# Substitutions in a minibinder against a Carnobacterium helix-turn-helix protein

The starting design is a helical minibinder of 74 residues that sits across two patches of a helix-turn-helix family protein from Carnobacterium. All structures and outcomes here are predicted, and none comes from a binding measurement.

Target sequence: MKKQLIVGEMIDYFLQQQKMTRKHLGELLGKSESAVSKWISGANTPLAKDLAIMSEIFNVDIETLMYGFPSEENKLNFDQINTVAAHMANTNKKLSKEDIENINHYIDFIISQKEQKD

Starting binder: SDDEEERELRGLQKAVDFRLAVLAGDEEGMEEVVEAFVDADYSDDETDRLTANLTPRESFIFFRARKRVRARRQ

A model of the two together, with the target as the first chain:
């Protein structure tokens, strides 16, 4: 089973999430903005030392930084997904903010139940 | 205003639609929702608010899809 290295996409994602520029990340690592851009494009791969520092900067483990977020176990039964979809279709024009919050909490609950299997 | 609230509610509902597509593994549905986000012309700040309930994994999938859609539109 091969994991795909996607570190460039992960750096780009975390920069956007933290509203940090490529230049600023470069300054923190002692690298040029161009060096960071080459990591993001996939032209170059960061050194292990750079990954360790970025792991601290982004507050994410190195494995996630290299390979992305692990998949949750997504074996939802078809009925659970269809129940949520049918509820939304029935009220989609009139959903309140509270309705949306409740649906999001239900989705979160479904996701957490699958993770507990391990 | 009522128009701003309705626009925000529509965006929040699109974010839920995205989450359901991810749960179902529906890549075409994911792309369709993200296209609707981009075509609705939400600002980056609006998008951040509207997608704040996504898990980190869902957020990354959304980010990647939005990047693809924006590239196609430009």
């Amino acid at each position: 089973m091969k994991k795909q290295l996607i570190v460039g996409e992960m750096i780009d994602y975390f920069l956007q999430q933290q509203k940090m520029t490529r230049k600023h990340l470069g300054e923190l690592l002692g690298k040029s903005e161009s060096a960071v851009s080459k990591w993001i494009s996939g032209a170059n791969t960061p050194l292990a030392k750079d990954l360790a520092i970025m792991s601290e900067i982004f507050n994410v483990d190195i494995e996630t930084l290299m390979y992305g977020f692990p998949s949750e176990e997504n074996k939802l039964n078809f009925d659970q997904i269809n129940t949520v979809a049918a509820h939304m279709a029935n009220t989609n024009k009139k959903l309140s903010k509270e309705d949306i919050e409740n649906i999001n909490h239900y989705i979160d609950f479904i996701i957490s139940q699958k993770e507990q299997k391990d | 205003s009522d128009d701003e609230e309705e626009r925000e509610l529509r965006g929040l509902q699109k974010a839920v639609d995205f989450r359901l597509a991810v749960l179902a593994g529906d890549e075409e549905g994911m792309e369709e929702v993200v296209e609707a986000f981009v075509d609705a012309d939400y600002s980056d700040d609006e998008t951040d608010r509207l997608t704040a309930n996504l898990t980190p994994r869902e957020s990354f999938i959304f980010f990647r899809a939005r990047k693809r859609v924006r590239a196609r539109r430009q």

Binder helix 1 lies along the target's C-terminal region. Its Leu12, Val16, Leu20 and Leu23 meet a hydrophobic surface that includes target Ile100, Met88, Val84 and Ile107, while its Arg19 forms a salt bridge with target Asp108.

Binder helix 4 covers the other patch. Its Phe60 and Phe63 rest on the target's N-terminal helix around Tyr13, and its Pro56 and Arg57 meet the target loop running from Phe69. Each mutant is made from, and compared with, the best design so far, called the reference. Substitutions always refer to the binder.

## p.Ser59Asp

With p.Ser59Asp in helix 4, the ranking is essentially unchanged. Serine lies against target Tyr13 and hydrogen-bonds to it. Aspartate does the same and adds a hydrogen bond to target Gln17. A new polar contact may only repay the cost of displacing water, and the starting design remains the reference.

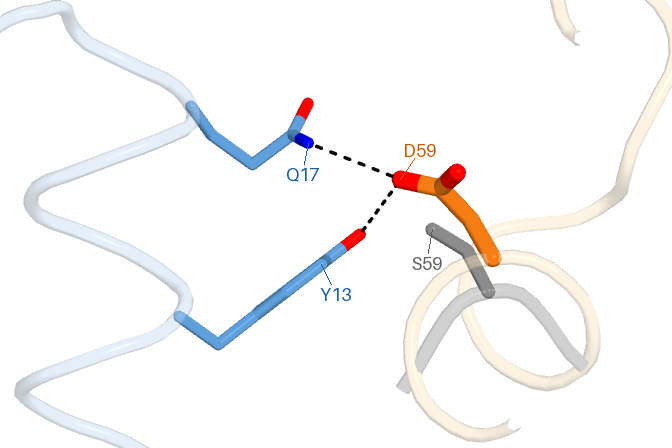
Binder p.Ser59Asp is shown with the old side chain in gray, the new one in orange, and target Tyr13 and Gln17 in blue. Here and below, any dashes link polar atoms that lie close in one sampled model; the description keeps to bonds found in a majority of the models.

## p.Gln13Tyr + p.Arg57Gln

The mutant p.Gln13Tyr + p.Arg57Gln ranks lower. In helix 1, tyrosine keeps glutamine's contact with target Leu95 and also reaches Met88. In helix 4, Gln57 trades arginine's salt bridge with target Glu72 for hydrogen bonds to the loop backbone. Binder Phe63 also loses its packing against target Asp12 and Tyr13. These losses may outweigh the gains, but neither substitution can be blamed alone.

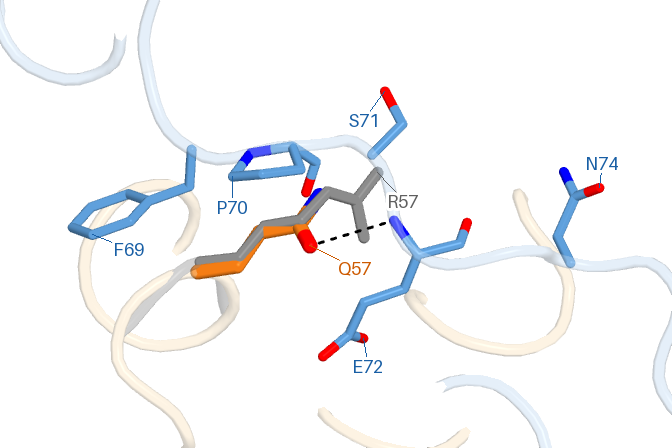
Binder p.Arg57Gln is shown beside target Phe69, Pro70, Ser71 and Glu72.

## p.Arg64Lys

The conservative p.Arg64Lys leaves the modelled interface about level with the reference. Either side chain only grazes target Glu9 from helix 4, so exchanging one positive residue for another plausibly matters little. Arginine stays.

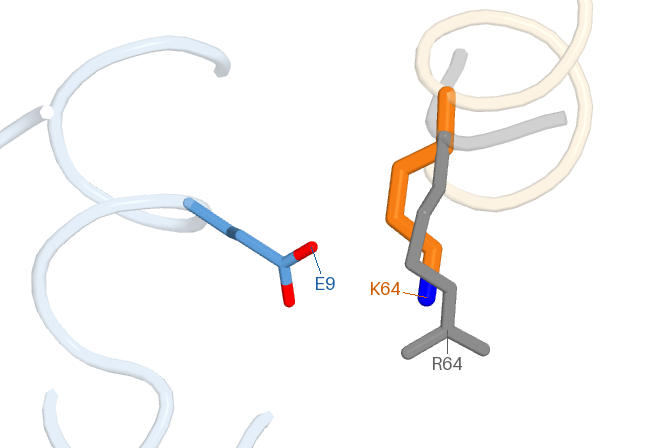
Binder p.Arg64Lys is shown near target Glu9.

## p.Leu23Gln + p.Pro56Thr

The modelled interface deteriorates sharply with p.Leu23Gln + p.Pro56Thr. In the reference, binder Leu23 nestles against target Leu76, Ile107 and Ile111, and binder Pro56 rests on target Phe69. The mutant cannot be placed reliably, so its contacts are unknown. A polar amide probably suits that hydrophobic patch poorly, and removing proline may loosen the start of helix 4, but the effects cannot be separated.

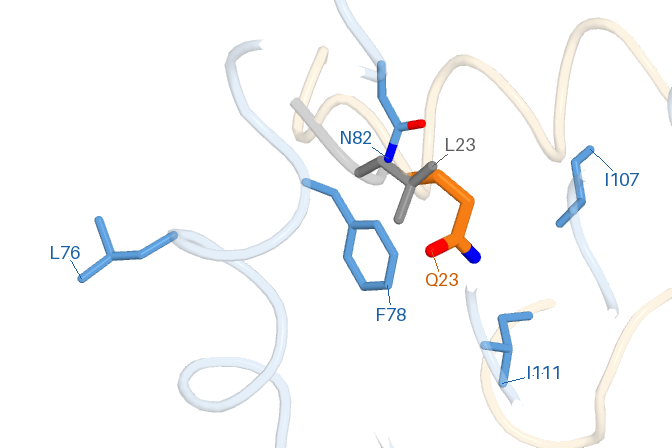
Binder p.Leu23Gln is shown among target residues including Leu76, Ile107 and Ile111.

## p.Ala24Asp + p.Arg66Phe

By the score, p.Ala24Asp + p.Arg66Phe is far inferior. Binder Ala24 in helix 1 originally touches target Ile81, while binder Arg66 in helix 4 only brushes target Gln16. No dependable arrangement emerges for the mutant complex. A carboxylate pressed against isoleucine is a plausible cause, although the phenylalanine may also contribute.

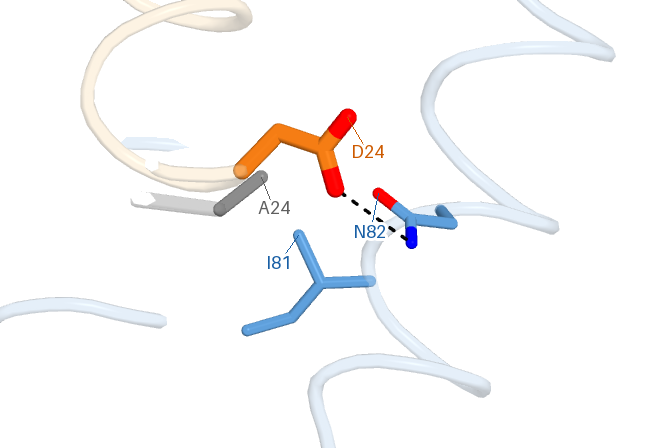
Binder p.Ala24Asp is shown next to target Ile81 and Asn82.

## p.Ala40Val + p.Arg57Tyr

With p.Ala40Val + p.Arg57Tyr, the modelled interface improves greatly, and both substitutions enter the reference. Binder position 40, in helix 2, has no lasting target contact before or after. Binder Tyr57 gives up arginine's salt bridge with target Glu72, but lies along the target loop from Phe69 to Glu73 and hydrogen-bonds to Ser71 and Glu73. Binder Thr55 gains a hydrogen bond to target Glu72, while some packing elsewhere is rearranged.

A broad ring with a hydroxyl seems well suited to a loop offering both nonpolar surface and polar partners. That makes tyrosine an attractive explanation, though this pair cannot exclude a contribution from valine.

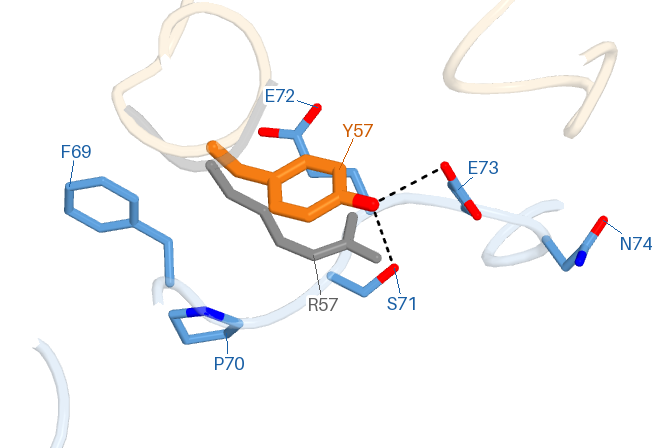
Binder p.Arg57Tyr is shown along the target loop from Phe69 to Asn74.

## p.Gln13Glu

Introducing p.Gln13Glu in helix 1 makes no appreciable difference to the ranking. In the current reference, glutamine touches target Leu95 and hydrogen-bonds to the backbone of target Lys93 and Leu95. Glutamate keeps only the Leu95 interactions, which suggests that the Lys93 bond is dispensable. Glutamine is retained.

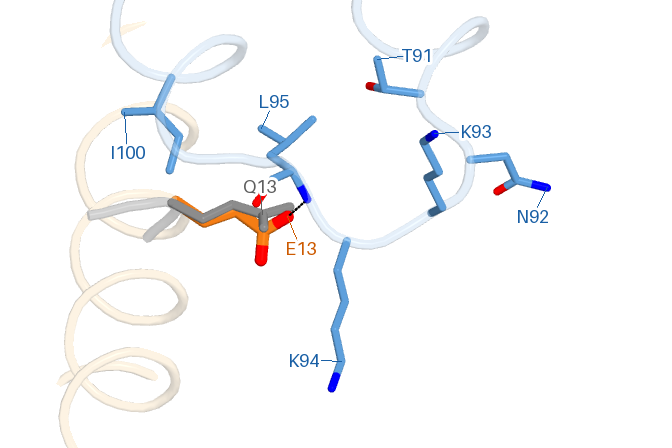
Binder p.Gln13Glu is shown with target Thr91 through Leu95 and Ile100.

## p.Glu6Asp

The mutant p.Glu6Asp ranks alongside the reference and is not kept. Both acids form a salt bridge from helix 1 to target Lys94. That flexible lysine sits in a loop and can presumably accommodate a shorter partner.

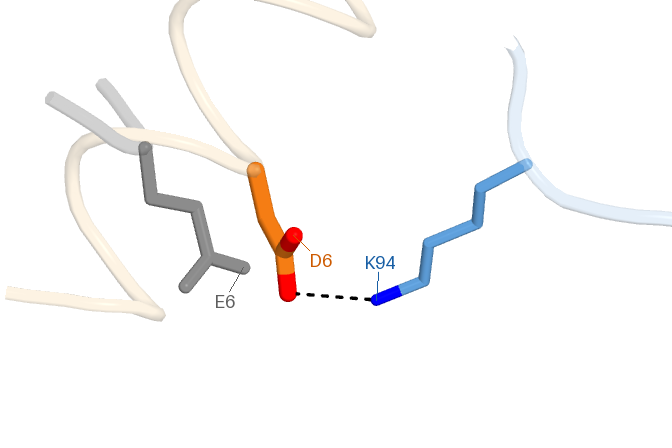
Binder p.Glu6Asp is shown opposite target Lys94.

## p.Tyr57Lys

With p.Tyr57Lys, the design ranks far lower. Tyrosine's broad coverage of the target loop shrinks to packing against Phe69 and a hydrogen bond to the Pro70 backbone. Binder Thr55 also loses its hold on target Glu72.

Because binder Val40 is still present, this comparison isolates position 57. Positive charge near the loop's glutamates appears to be a poor replacement for the ring and its hydroxyl, so tyrosine stays.

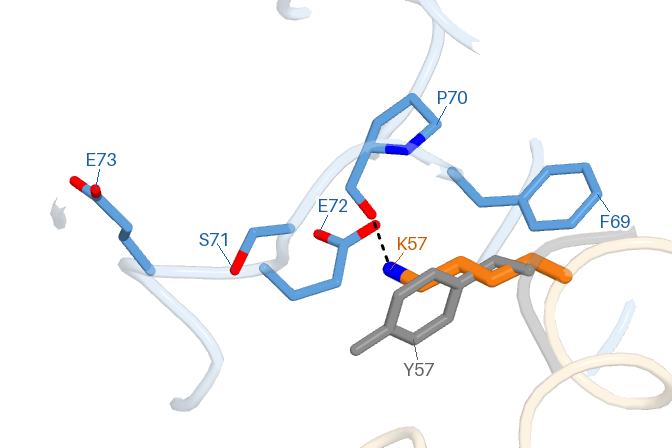
Binder p.Tyr57Lys is shown against target Phe69 through Glu73.

## p.Glu58Gln

The mutant p.Glu58Gln is superior by the score and becomes the reference. Binder Glu58, early in helix 4, holds a negative charge close to target Glu72. Glutamine has nearly the same shape but is neutral, and its amide hydrogen-bonds to that carboxylate. Turning repulsion into attraction is the likely benefit.

Other contacts shift too: binder Glu8 gains a salt bridge with target Lys97, while binder Tyr57 loses its hydrogen bond to target Glu73.

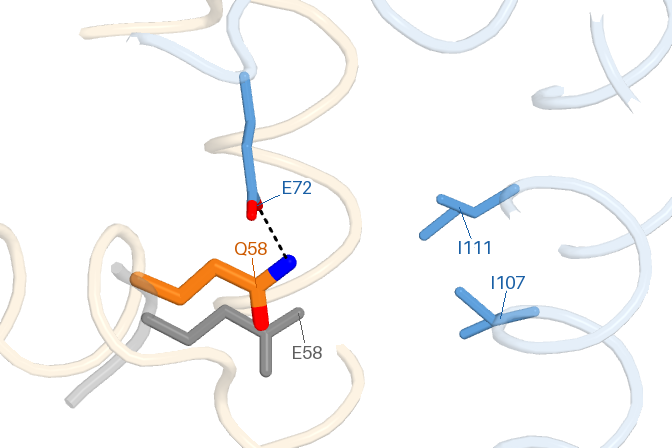
Binder p.Glu58Gln is shown with target Glu72, Ile107 and Ile111.

## p.Ser59Asp beside Gln58

On this reference, p.Ser59Asp is neutral by the score. Aspartate again preserves serine's interactions with target Tyr13 and adds a hydrogen bond to target Gln17. The extra bond brings no clear advantage in either background, and serine is kept.

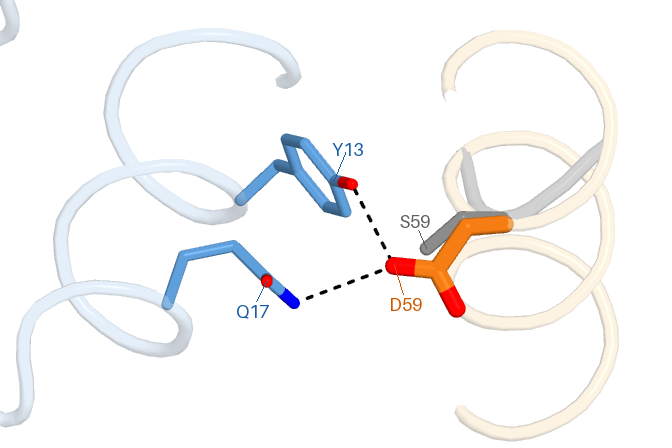
Binder p.Ser59Asp is shown beside target Tyr13 and Gln17.

## p.Ser59Leu + p.Arg66Trp

Combining p.Ser59Leu + p.Arg66Trp makes the modelled interface deteriorate severely. Leucine cannot reproduce serine's hydrogen bond to target Tyr13 and hardly reaches the ring. Tryptophan, like arginine before it, only skims target Gln16. Binder Phe63 loses packing against target Asp12 and Tyr13, and binder Asp48 loses its salt bridge with target Lys19. The bulky pair may disturb how helix 4 sits, although each substitution's share is unknown.

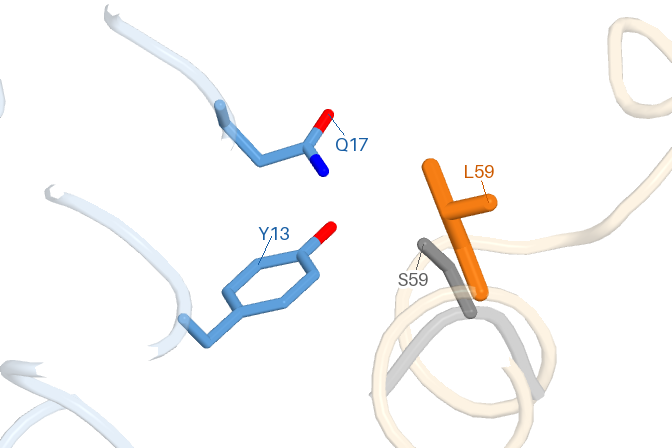
Binder p.Ser59Leu is shown near target Tyr13 and Gln17.

## p.Asp17Glu

The ranking holds steady with p.Asp17Glu, which is not adopted. Both acids make only glancing contact with target Met88 from helix 1, so the added length appears to find nothing useful.

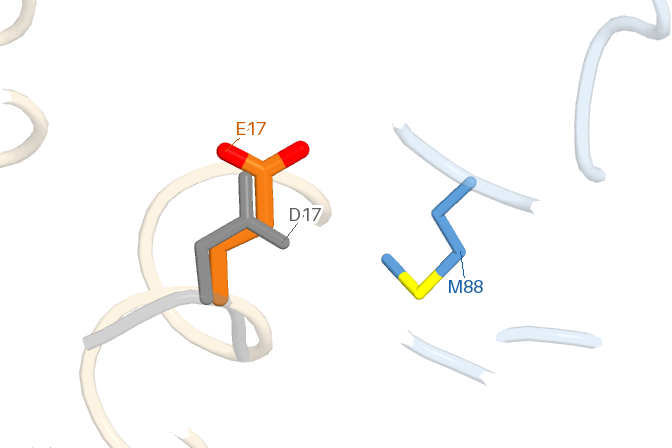
Binder p.Asp17Glu is shown near target Met88.

## p.Leu12Val + p.Lys67Leu

The pair p.Leu12Val + p.Lys67Leu is inferior by the score. In helix 1, the shorter valine still touches target Ile100 but no longer reaches Lys97, which also loses its salt bridge with binder Glu8. In helix 4, leucine replaces lysine's salt bridge to target Asp12 with a marginal contact. Both patches give something up, and either could explain the result.

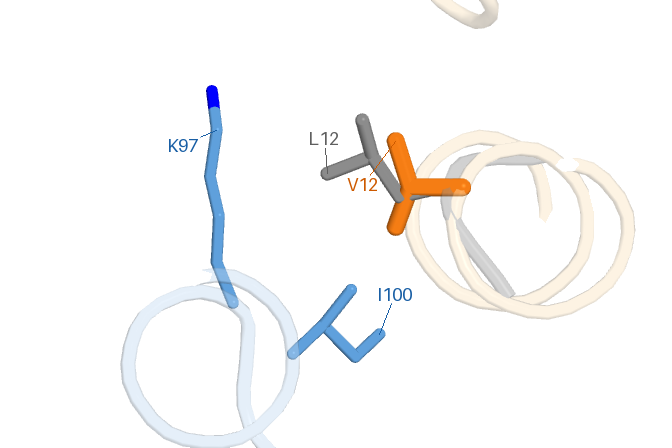
Binder p.Leu12Val is shown with target Lys97 and Ile100.

## p.Glu32Arg

The charge reversal p.Glu32Arg in helix 2 ranks far lower. Neither side chain contacts the target consistently, although binder Ala24 slips from target Ile81 and binder Phe63 from target Asp12. The contacts do not explain so large a drop. An effect on the binder's own fold or charge distribution is possible.

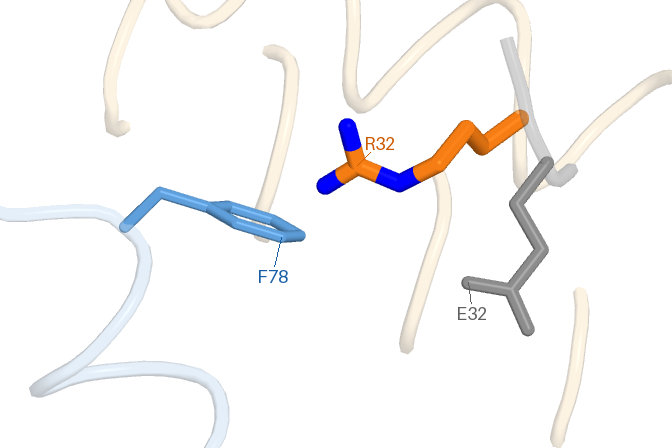
Binder p.Glu32Arg is shown with target Phe78.

## p.Met30Leu + p.Asp48Asn

With p.Met30Leu + p.Asp48Asn, the design is far inferior by the score. Binder position 30, in helix 2, has no stable target contact with either side chain. In helix 3, neutral asparagine loses aspartate's salt bridge with target Lys19. That is the visible loss, but leucine could also alter packing within the binder, so the cause remains unassigned.

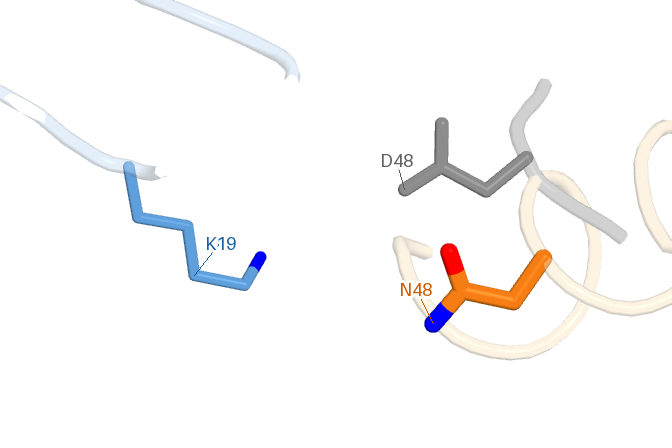
Binder p.Asp48Asn is shown opposite target Lys19.

## p.Val16Tyr

The modelled interface deteriorates with p.Val16Tyr in helix 1. Valine rests against target Met88, whereas tyrosine also reaches target Val84, Ile103 and Ile107. Meanwhile, binder Arg19 loses its hydrogen bond to target Asn104. The larger ring may crowd this patch or put a hydroxyl in nonpolar surroundings, so touching more residues need not mean fitting better.

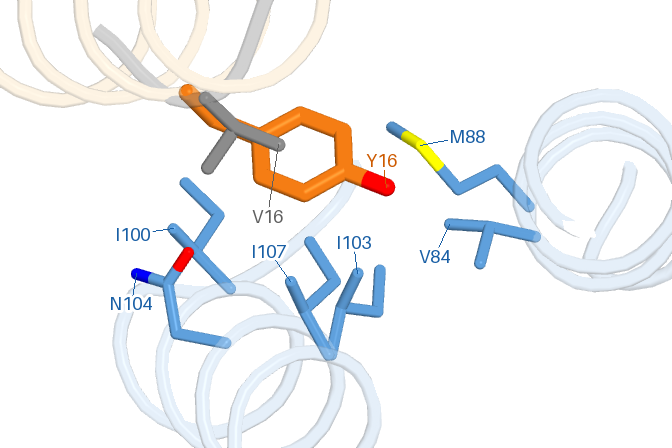
Binder p.Val16Tyr is shown among target Val84, Met88, Ile100, Ile103, Asn104 and Ile107.

## p.Glu8Pro

By the score, p.Glu8Pro is comparable to the reference and is not carried forward. Proline removes glutamate's salt bridge with target Lys97 and makes no persistent contact of its own. The bridge therefore seems to contribute little. Proline usually destabilizes helices, so its tolerance early in helix 1 should not be generalized.

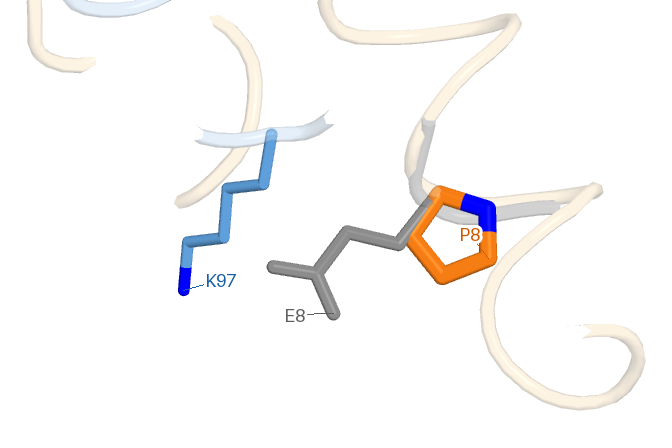
Binder p.Glu8Pro is shown near target Lys97.

## p.Arg64His

The substitution p.Arg64His leaves the ranking much as it was, and arginine stays. Where arginine barely reaches target Glu9, histidine lies against it and hydrogen-bonds to its backbone. Together with the lysine result, this suggests a tolerant position at the edge of the interface.

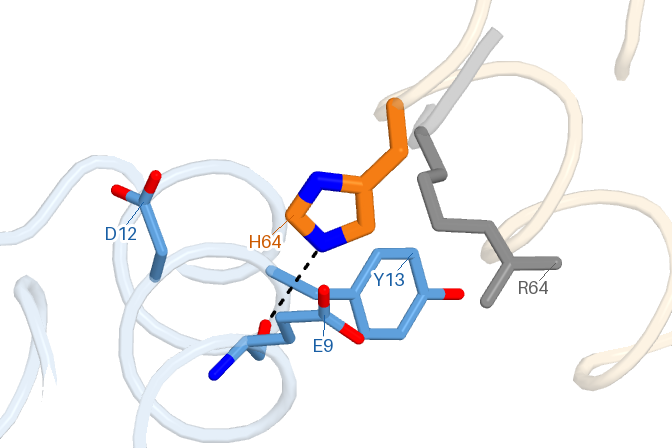
Binder p.Arg64His is shown with target Glu9, Asp12 and Tyr13.

## The final design and what the predictions favor

The best design carries p.Ala40Val + p.Arg57Tyr + p.Glu58Gln. It ranks far higher than the start, and its interface is predicted with confidence.

Final binder: SDDEEERELRGLQKAVDFRLAVLAGDEEGMEEVVEAFVDVDYSDDETDRLTANLTPYQSFIFFRARKRVRARRQ

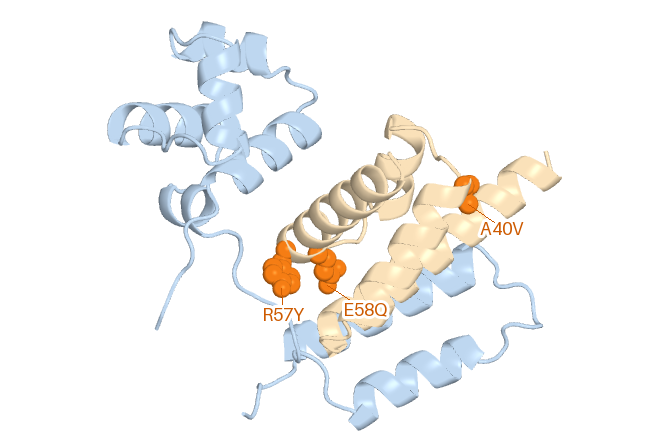
The final complex is shown with the target in pale blue, the binder in pale orange, and side chains that differ from the start as orange spheres.

At the target loop from Phe69 to Glu73, the predictions favor aromatic packing supported by neutral hydrogen-bonding groups. Binder Pro56 and Tyr57 supply the packing, while binder Thr55 and Gln58 engage target Glu72. The clearest preferences are tyrosine over lysine at position 57 and glutamine over glutamate at 58.

Along binder helix 1, they favor aliphatic side chains at positions 12, 16, 20 and 23, a small Ala24, and Arg19 paired with target Asp108. Around target Tyr13, the favored binder keeps Phe60, Phe63 and a small hydrogen-bonding residue at 59. It also keeps Asp48 and Lys67 opposite target Lys19 and Asp12, respectively. Much of this rests on modelled contacts or paired substitutions, so it is less certain.

The predictions argue against tyrosine at binder position 16, arginine at 32 and, more tentatively, polar residues at 23 or 24 and bulky hydrophobic ones at 59 or 66. Extra peripheral hydrogen bonds offer little. What they favor is a binder that preserves both packed patches and covers the target loop without crowding its Glu72 with another negative charge.